# A helical minibinder for an OTU domain

Our starting design is a 66-residue minibinder, built as two helices joined by a loop. It has no settled way of sitting on its target, an OTU domain-containing protein from Prymnesiophyceae, possibly represented here by just one domain. Every structure and binding effect we will see is computed, not measured.

The target sequence is: MRSVPASGDCFYDAMHLALPPSGRPDALADAGAMRDTVAESITGEILALMRMYAEAGVEGFEWLTNHRAPTTLEEVRAFARRRGTDTGAGQCLWADEHALQVVASLANVRLLVYDEQAPAPGSRSGRARGEAGGAADARFVSVGDVPSGRVVILHRSRRQHYSPVFLDGKGVLEVSELPPTTRARWPGLGREEAASSAPKGDDDGKKRKRS

The binder starts as: MSKREEFRIEKRKLTSLLLDRQYIERQIKKGNTEYYSSSSLRRVERDIRRQRKKVYKIFAEILRAQ

Here is the predicted structure of the unmutated complex.
């Protein structure tokens, strides 16, 4: 695990450290490029979805409920572009799940997040034992639906600080390189094989760049 | 699976579809139409409509439980 500064840019800095320089598209060249890319991805439809997330209480979207929050699409995009190093951590948008999805998609990886601030499964967390599938441990979250077996592991600590985790000097890992007990902690890593009998040849090539 | 976790899963799928549409639109605008056409766009738009209905249904269920 490598340290990054605790600023509003920490997710983007963590991704910059983890992704090899030769494999980064221009959209992910550095934290500023990543912020610009995330900002451009926010359309009116995406903003409406973010507002719905805020109403549903999804973590990371609380900034939309502040009465001084940006309200127009252009204001939201400008807020997403602001650098923590230029404005201070309280005056820029910290990465939320939308930002994680955008970067993961463009980097062609899944993000495996260990969130140390999520409630640990208690010795008597009966809820965890009863749910299907892995809802048992909220500390382990995966983001991204890229079909490739490439992953980046991120440790999330207090105040949404992200740090990349390296294994044998690599920030981007194959799923097969993970110890089996580690791999089993993230939902879906071990279960997607059954879906390979998908129907109909939908198509082809054109849109599946991301899927 | 809880309704909040179901919501997280389905909203991520919706976000992926919206990003796919943005990518297809950019490729068509650039003239990269070898693999991207109006039928590609219509198909993703249909998938978006279907997925949005799922997400809004789960969202409504979460709000009623508050």
């Amino acid at each position: 695990m490598r340290s990054v500064p605790a600023s509003g840019d920490c997710f983007y800095d963590a991704m910059h450290l983890a992704l090899p320089p030769s494999g980064r598209p221009d959209a992910l060249a550095d934290a500023g490029a990543m912020r610009d890319t995330v900002a451009e991805s926010i359309t009116g439809e995406i903003l409406a979805l973010m507002r719905m997330y805020a109403e549903a209480g999804v973590e990371g979207f609380e900034w939309l409920t502040n009465h001084r929050a940006p309200t127009t699409l252009e204001e939201v995009r400008a807020f997403a572009r602001r650098r923590g190093t230029d404005t201070g951590a309280g005056q820029c948008l910290w990465a939320d799940e939308h930002a994680l999805q955008v970067v993961a998609s463009l980097a062609n990886v899944r993000l495996l997040v260990y969130d140390e601030q999520a409630p640990a499964p208690g010795s008597r967390s009966g809820r965890a034992r009863g749910e299907a599938g892995g809802a048992a441990d909220a500390r382990f979250v995966s983001v991204g639906d890229v079909p490739s077996g490439r992953v980046v592991i991120l440790h999330r600590s207090r105040r949404q600080h992200y740090s990349p985790v390296f294994l044998d000097g690599k920030g981007v890992l194959e799923v097969s390189e993970l110890p089996p007990t580690t791999r089993a902690r993230w939902p879906g890593l071990g279960r997607e094989e059954a879906a390979s009998s998908a129907p109909k040849g939908d198509d082809d090539g054109k849109k599946r760049k991301r899927s | 699976m809880s309704k909040r976790e179901e919501f997280r899963i389905e909203k991520r799928k919706l976000t992926s579809l919206l990003l796919d549409r943005q990518y297809i639109e950019r490729q068509i605008k650039k003239g990269n139409t070898e693999y991207y056409s109006s039928s590609s766009l219509r198909r993703v738009e249909r998938d978006i409509r279907r997925q949005r209905k799922k997400v809004y249904k789960i969202f409504a269920e979460i709000l009623r439980a508050q």

At each step, a script makes one substitution in the parent sequence, meaning the best design up to that point, and we compare the two.

## Step 1: Y23K

We begin with Y23K, in the binder's first helix, and by the model the design is about as likely to bind as before. An aromatic ring gives way to a flexible, positively charged chain, but neither version finds a reliable placement on the target, so we have no contacts to interpret. Tyr23 stays.

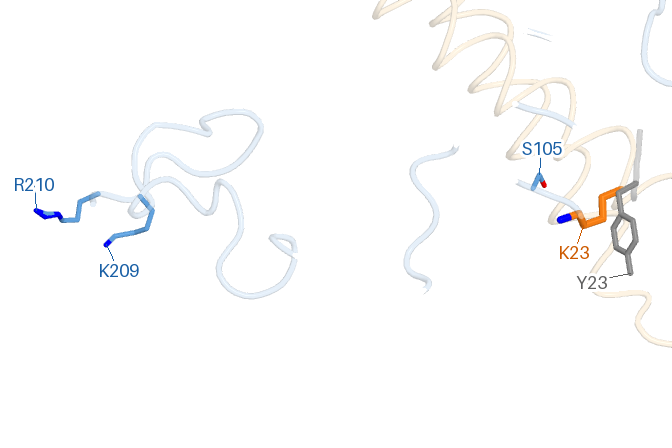
The Y23K site with target Ser105, Lys209 and Arg210; in all close-ups, the old side chain is gray, the new one orange and the target's residues blue. The close-ups each come from a single predicted structure, whose polar contacts are dashed; the discussion ignores those that don't recur across predictions.

## Step 2: L19W

With L19W, also in the first helix, the design is less likely to bind, by the model. Tryptophan is much bulkier than leucine and may be harder to accommodate. That is only a guess, since the binder's position is uncertain both before and after. We keep Leu19.

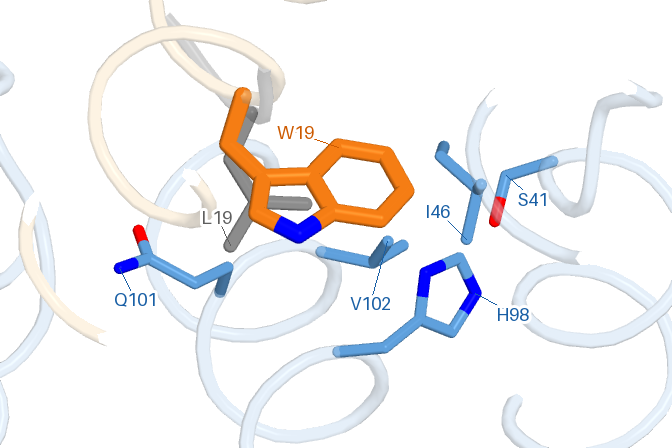
L19W, with the old binder laid onto the new pose, beside target Ser41, Ile46, His98, Gln101 and Val102.

## Step 3: F7L

Next comes F7L, which the model rates less likely to bind. Leucine keeps this early position in the first helix hydrophobic but gives up the broad face of a ring. The lost surface might matter, though without a dependable pose we cannot point to a lost contact. Phe7 remains.

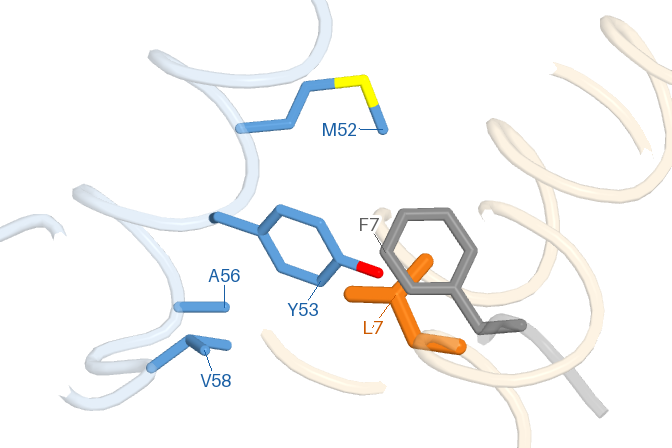
F7L shown with target Met52, Tyr53, Ala56 and Val58.

## Step 4: Y35D

Moving to the binder's loop, Y35D makes the design more likely to bind, by the model. We now have a pose we can read. Asp35 forms a salt bridge with target Lys206, and its backbone hydrogen-bonds to the backbone of target Asp202.

This stretch of the target is rich in lysine and arginine, so a negative charge plausibly suits it in a way that neutral tyrosine does not. Asp35 enters the parent sequence.

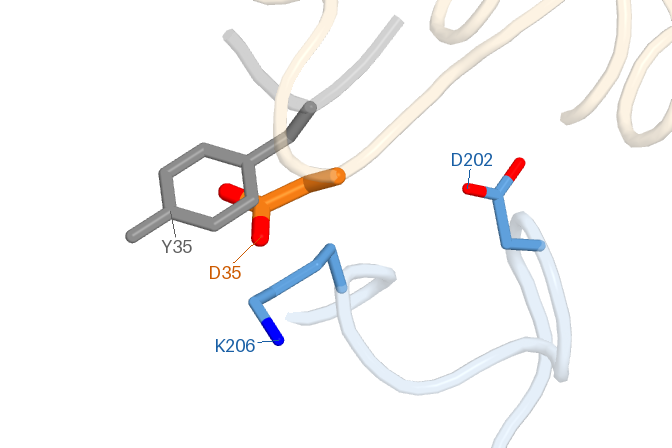
Y35D shown with target Asp202 and Lys206.

## Step 5: L17V

Back in the first helix, L17V leaves the binder less likely to bind, according to the model. Leu17 has no consistent partner on the target, yet with valine the placement becomes uncertain again. Valine branches close to the backbone and favors helices less than leucine does, so the cost may lie in the binder's own fold. We retain leucine.

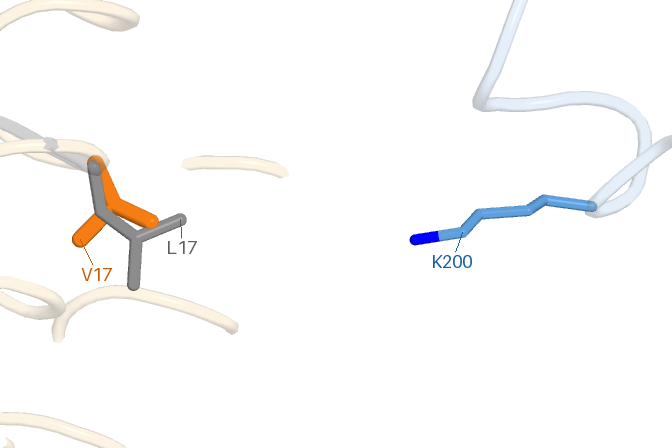
L17V shown with target Lys200.

## Step 6: S16A

The model also finds S16A less likely to bind. Ser16, in the first helix, only grazes target Gln101, but the alanine variant has no clear pose. Alanine normally suits a helix, which suggests that serine's hydroxyl is useful beside this polar surface. So faint a contact cannot really explain the result. Ser16 stays.

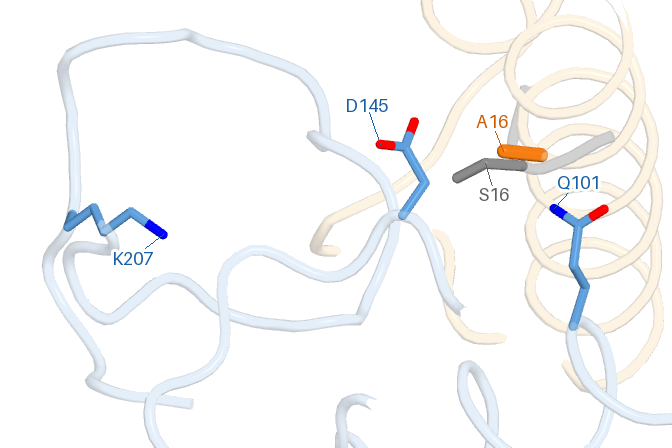
S16A shown with target Gln101, Asp145 and Lys207.

## Step 7: F59I

In the binder's second helix, F59I gives a design that is more likely to bind, by the model. Phe59 lies against target Met52, Glu55 and Ala56, whereas Ile59 meets Met52 and Tyr53.

Its neighbors rearrange too. Binder Leu63 reaches target Ala56, while binder Ile62 leaves that residue and binder Phe7 loses both Met52 and Ala56. A smaller hydrophobic side chain may fit this target helix more comfortably, although the contacts show a trade more than a clear gain. We carry Ile59 forward.

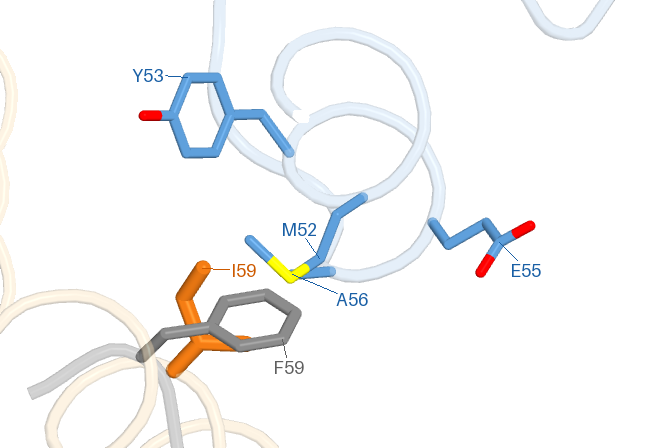
F59I shown with target Met52, Tyr53, Glu55 and Ala56.

## Step 8: R21H

R21H makes the design much less likely to bind, by the model. From the first helix, Arg21 forms a salt bridge with target Glu45; with histidine, the whole pose becomes unreliable. Histidine is shorter and mostly uncharged at neutral pH, so we can infer that reach and positive charge matter opposite this glutamate. The parent sequence keeps Arg21.

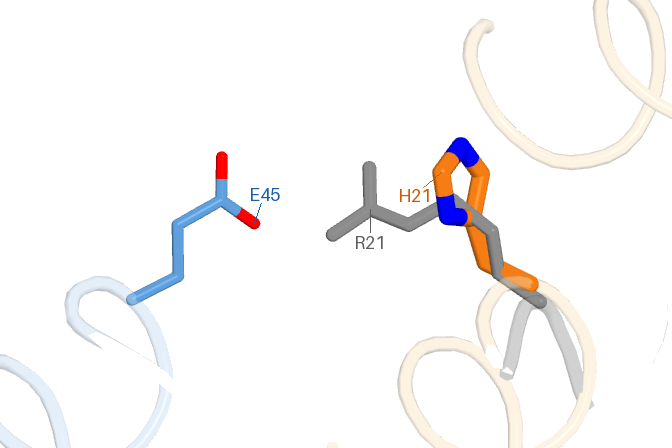
R21H shown with target Glu45.

## Step 9: R4T

After R4T, near the start of the first helix, the model judges the design far less likely to bind. Arg4 just brushes target Gly57, yet the threonine variant has no settled placement. The size of the effect is hard to explain from that contact. Threonine's shorter reach, lack of charge and weaker preference for helices could each contribute. Arg4 stays.

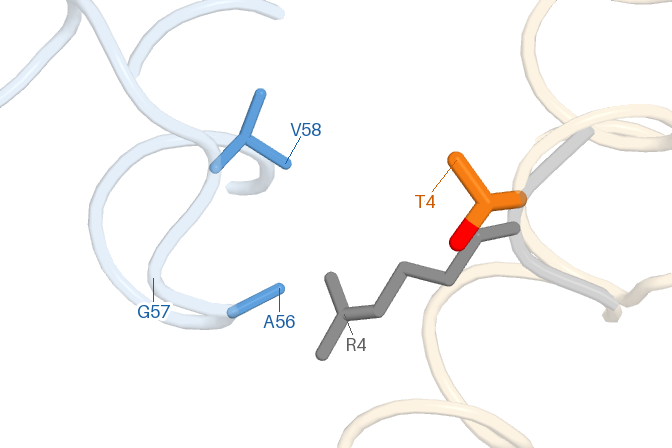
R4T shown with target Ala56, Gly57 and Val58.

## Step 10: L63M

Near the end of the second helix we try L63M, and the design is more likely to bind, by the model. Leucine and methionine both rest against target Ala56, so the contacts do not account for the difference. Perhaps methionine's unbranched, flexible chain adapts better to the surface around that small residue. Met63 joins the parent sequence.

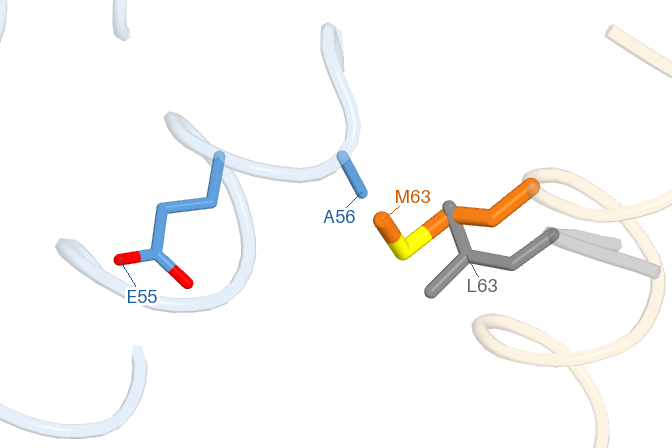
L63M shown with target Glu55 and Ala56.

## Step 11: D35Y

D35Y restores the original loop residue, and by the model the likelihood of binding is essentially unchanged. In the current parent sequence, Asp35 still has its backbone hydrogen bond to target Asp202, though no longer the salt bridge. Tyr35 holds no lasting contact. The binder repositions, its Tyr36 leaves target Gly201, and its Ser37 loses its hydrogen bonds to Asp202.

These loop contacts therefore seem dispensable now, perhaps because the substitutions in the second helix have made the rest of the interface more secure. With no advantage in reverting, we keep Asp35.

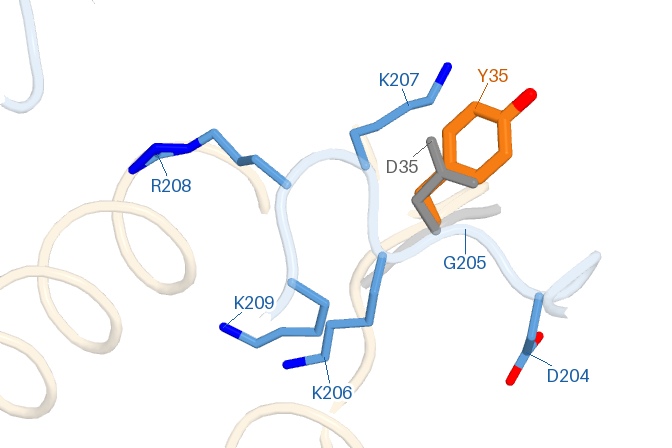
D35Y shown with target Asp204, Gly205, Lys206, Lys207, Arg208 and Lys209.

## Step 12: K11A

Trimming a side chain in the first helix with K11A makes the design more likely to bind, by the model. Both lysine and alanine touch target Tyr53, but the binder settles differently. Its Phe7 regains target Met52 and Ala56, and its Arg4 now lies against target Val58.

In exchange, binder Ser37 loses its backbone hydrogen bond to target Asp202, Met63 leaves target Ala56, and Gln66 gives up a hydrogen bond to that alanine's backbone. A reasonable reading is that replacing a long, charged chain with a methyl group lets the first helix nestle against a hydrophobic patch. Ala11 is carried forward.

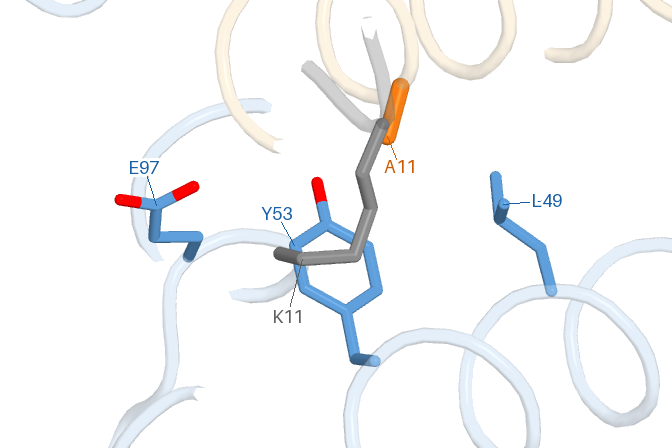
K11A shown with target Leu49, Tyr53 and Glu97.

## Step 13: K13G

With K13G, the model finds the design neither more nor less likely to bind. Neither residue engages the target consistently, although binder Arg4 picks up a hydrogen bond to the backbone of target Ala56. Glycine usually destabilizes helices, but this position in the first helix appears to tolerate it. Lys13 remains.

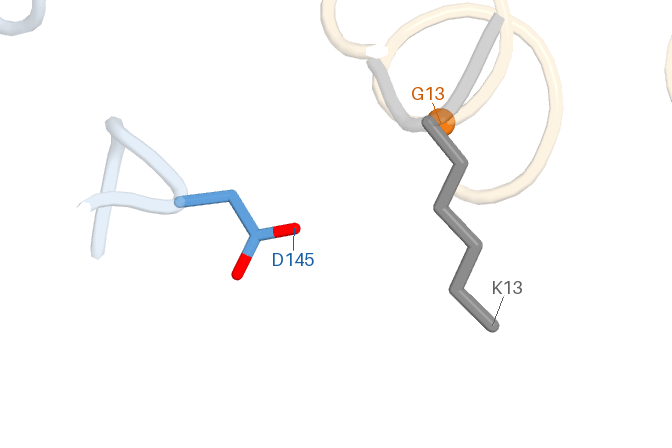
K13G shown with target Asp145.

## Step 14: T15V

T15V, in the first helix, leaves the design far less likely to bind, by the model. Valine has nearly threonine's shape, with a methyl in place of the hydroxyl, and both touch target Gln101. Elsewhere, binder Arg4 and Phe7 lose target Val58, and binder Arg12 no longer rests against Gln101. Arg4 gains the hydrogen bond to the target's Ala56 backbone.

Since the shape hardly changes, polarity is the likely issue beside Gln101, though we see no specific hydrogen bond from Thr15 to confirm it. We keep threonine.

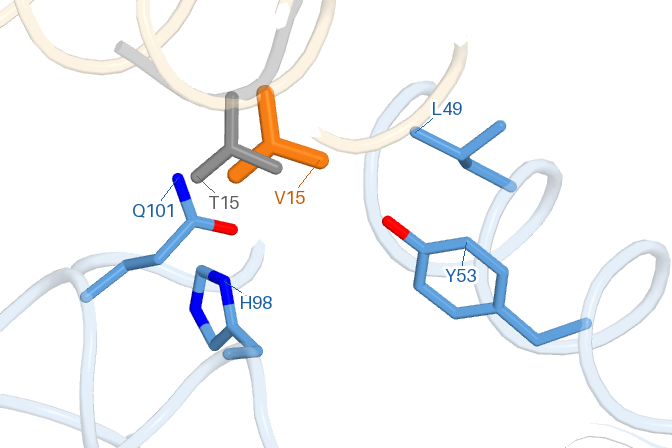
T15V shown with target Leu49, Tyr53, His98 and Gln101.

## Step 15: R12H

For R12H, again in the first helix, the design is about as likely to bind as the parent sequence, by the model. Arg12 forms a salt bridge with target Glu97, lies against Gln101 and hydrogen-bonds to it through the binder's backbone. His12 loses the bridge but keeps both Gln101 interactions. It adds a backbone hydrogen bond to target Tyr53, and touches target Gly144, hydrogen-bonding to that residue's backbone.

Binder Ser16 and Arg4 gain hydrogen bonds to target Gln101 and the Ala56 backbone, respectively, while binder Arg4 and Arg8 leave target Val58. The gains may offset the losses, which would explain why histidine is tolerated here and not at position 21. Arg12 stays.

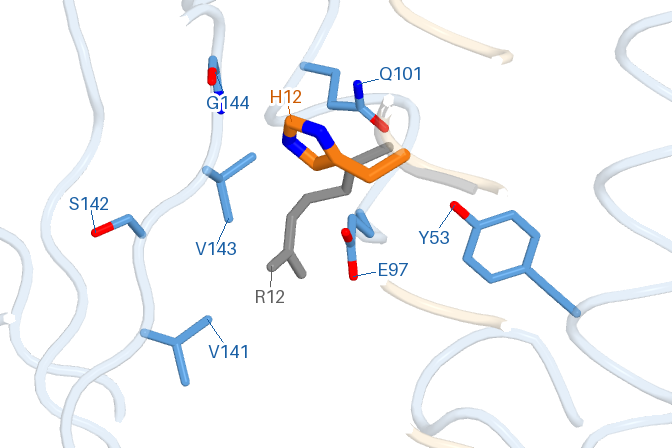
R12H shown with target Tyr53, Glu97, Gln101, Val141, Ser142, Val143 and Gly144.

## The resulting design

The best design overall carries Y35D, F59I, L63M and K11A. By the model, it is far more likely to bind than the starting design, and its interface is predicted with confidence.

Its sequence is: MSKREEFRIEARKLTSLLLDRQYIERQIKKGNTEDYSSSSLRRVERDIRRQRKKVYKIIAEIMRAQ

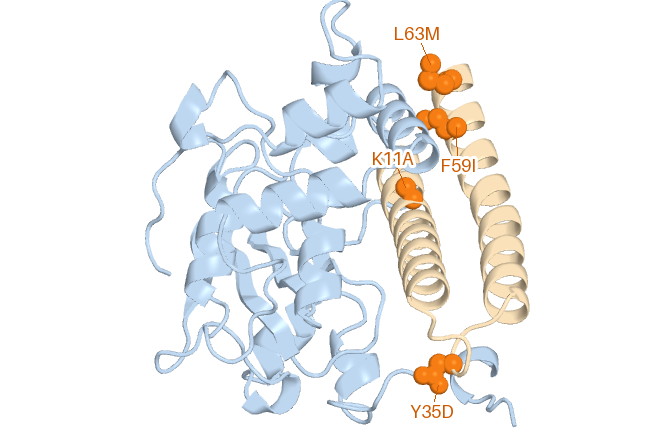
The whole final complex, with the target pale blue, the binder pale orange and the side chains that differ from the start as orange spheres.

## What this target wants from a binder

The predictions favor hydrophobic cover for the target's surface from Leu49 to Val58. The binder's first helix supplies aromatic Phe7, small Ala11 against Tyr53, and Leu14 against Leu49, with Arg4 lying along Ala56, Gly57 and Val58. From the second helix, Tyr56 meets Met52, Ile59 meets Met52, Glu55 and Ala56, Ile62 meets Ala56, and Met63 now meets Glu55. Farther along the first helix, Leu18 touches target Glu45 and Ile46, and Leu19 touches Val102.

Around that surface, the predictions favor long, positive side chains opposite the target's glutamates: binder Arg21 and Arg52 at Glu45, and Arg8 and Arg12 at Glu97. Of those tested, Arg21 appears critical, while position 12 also accepts histidine. Small polar residues suit positions 15 and 16, beside target Gln101 and Asp145, and binder Gln22 hydrogen-bonds to the backbone of target Ser41. Loop residue Asp35 helps early but seems optional later.

Above all, the predictions argue against threonine at binder position 4, valine at 15 and histidine at 21. They also disfavor a long lysine at 11, valine at 17 and alanine at 16, and, on evidence from before the pose settles, leucine at 7 and tryptophan at 19.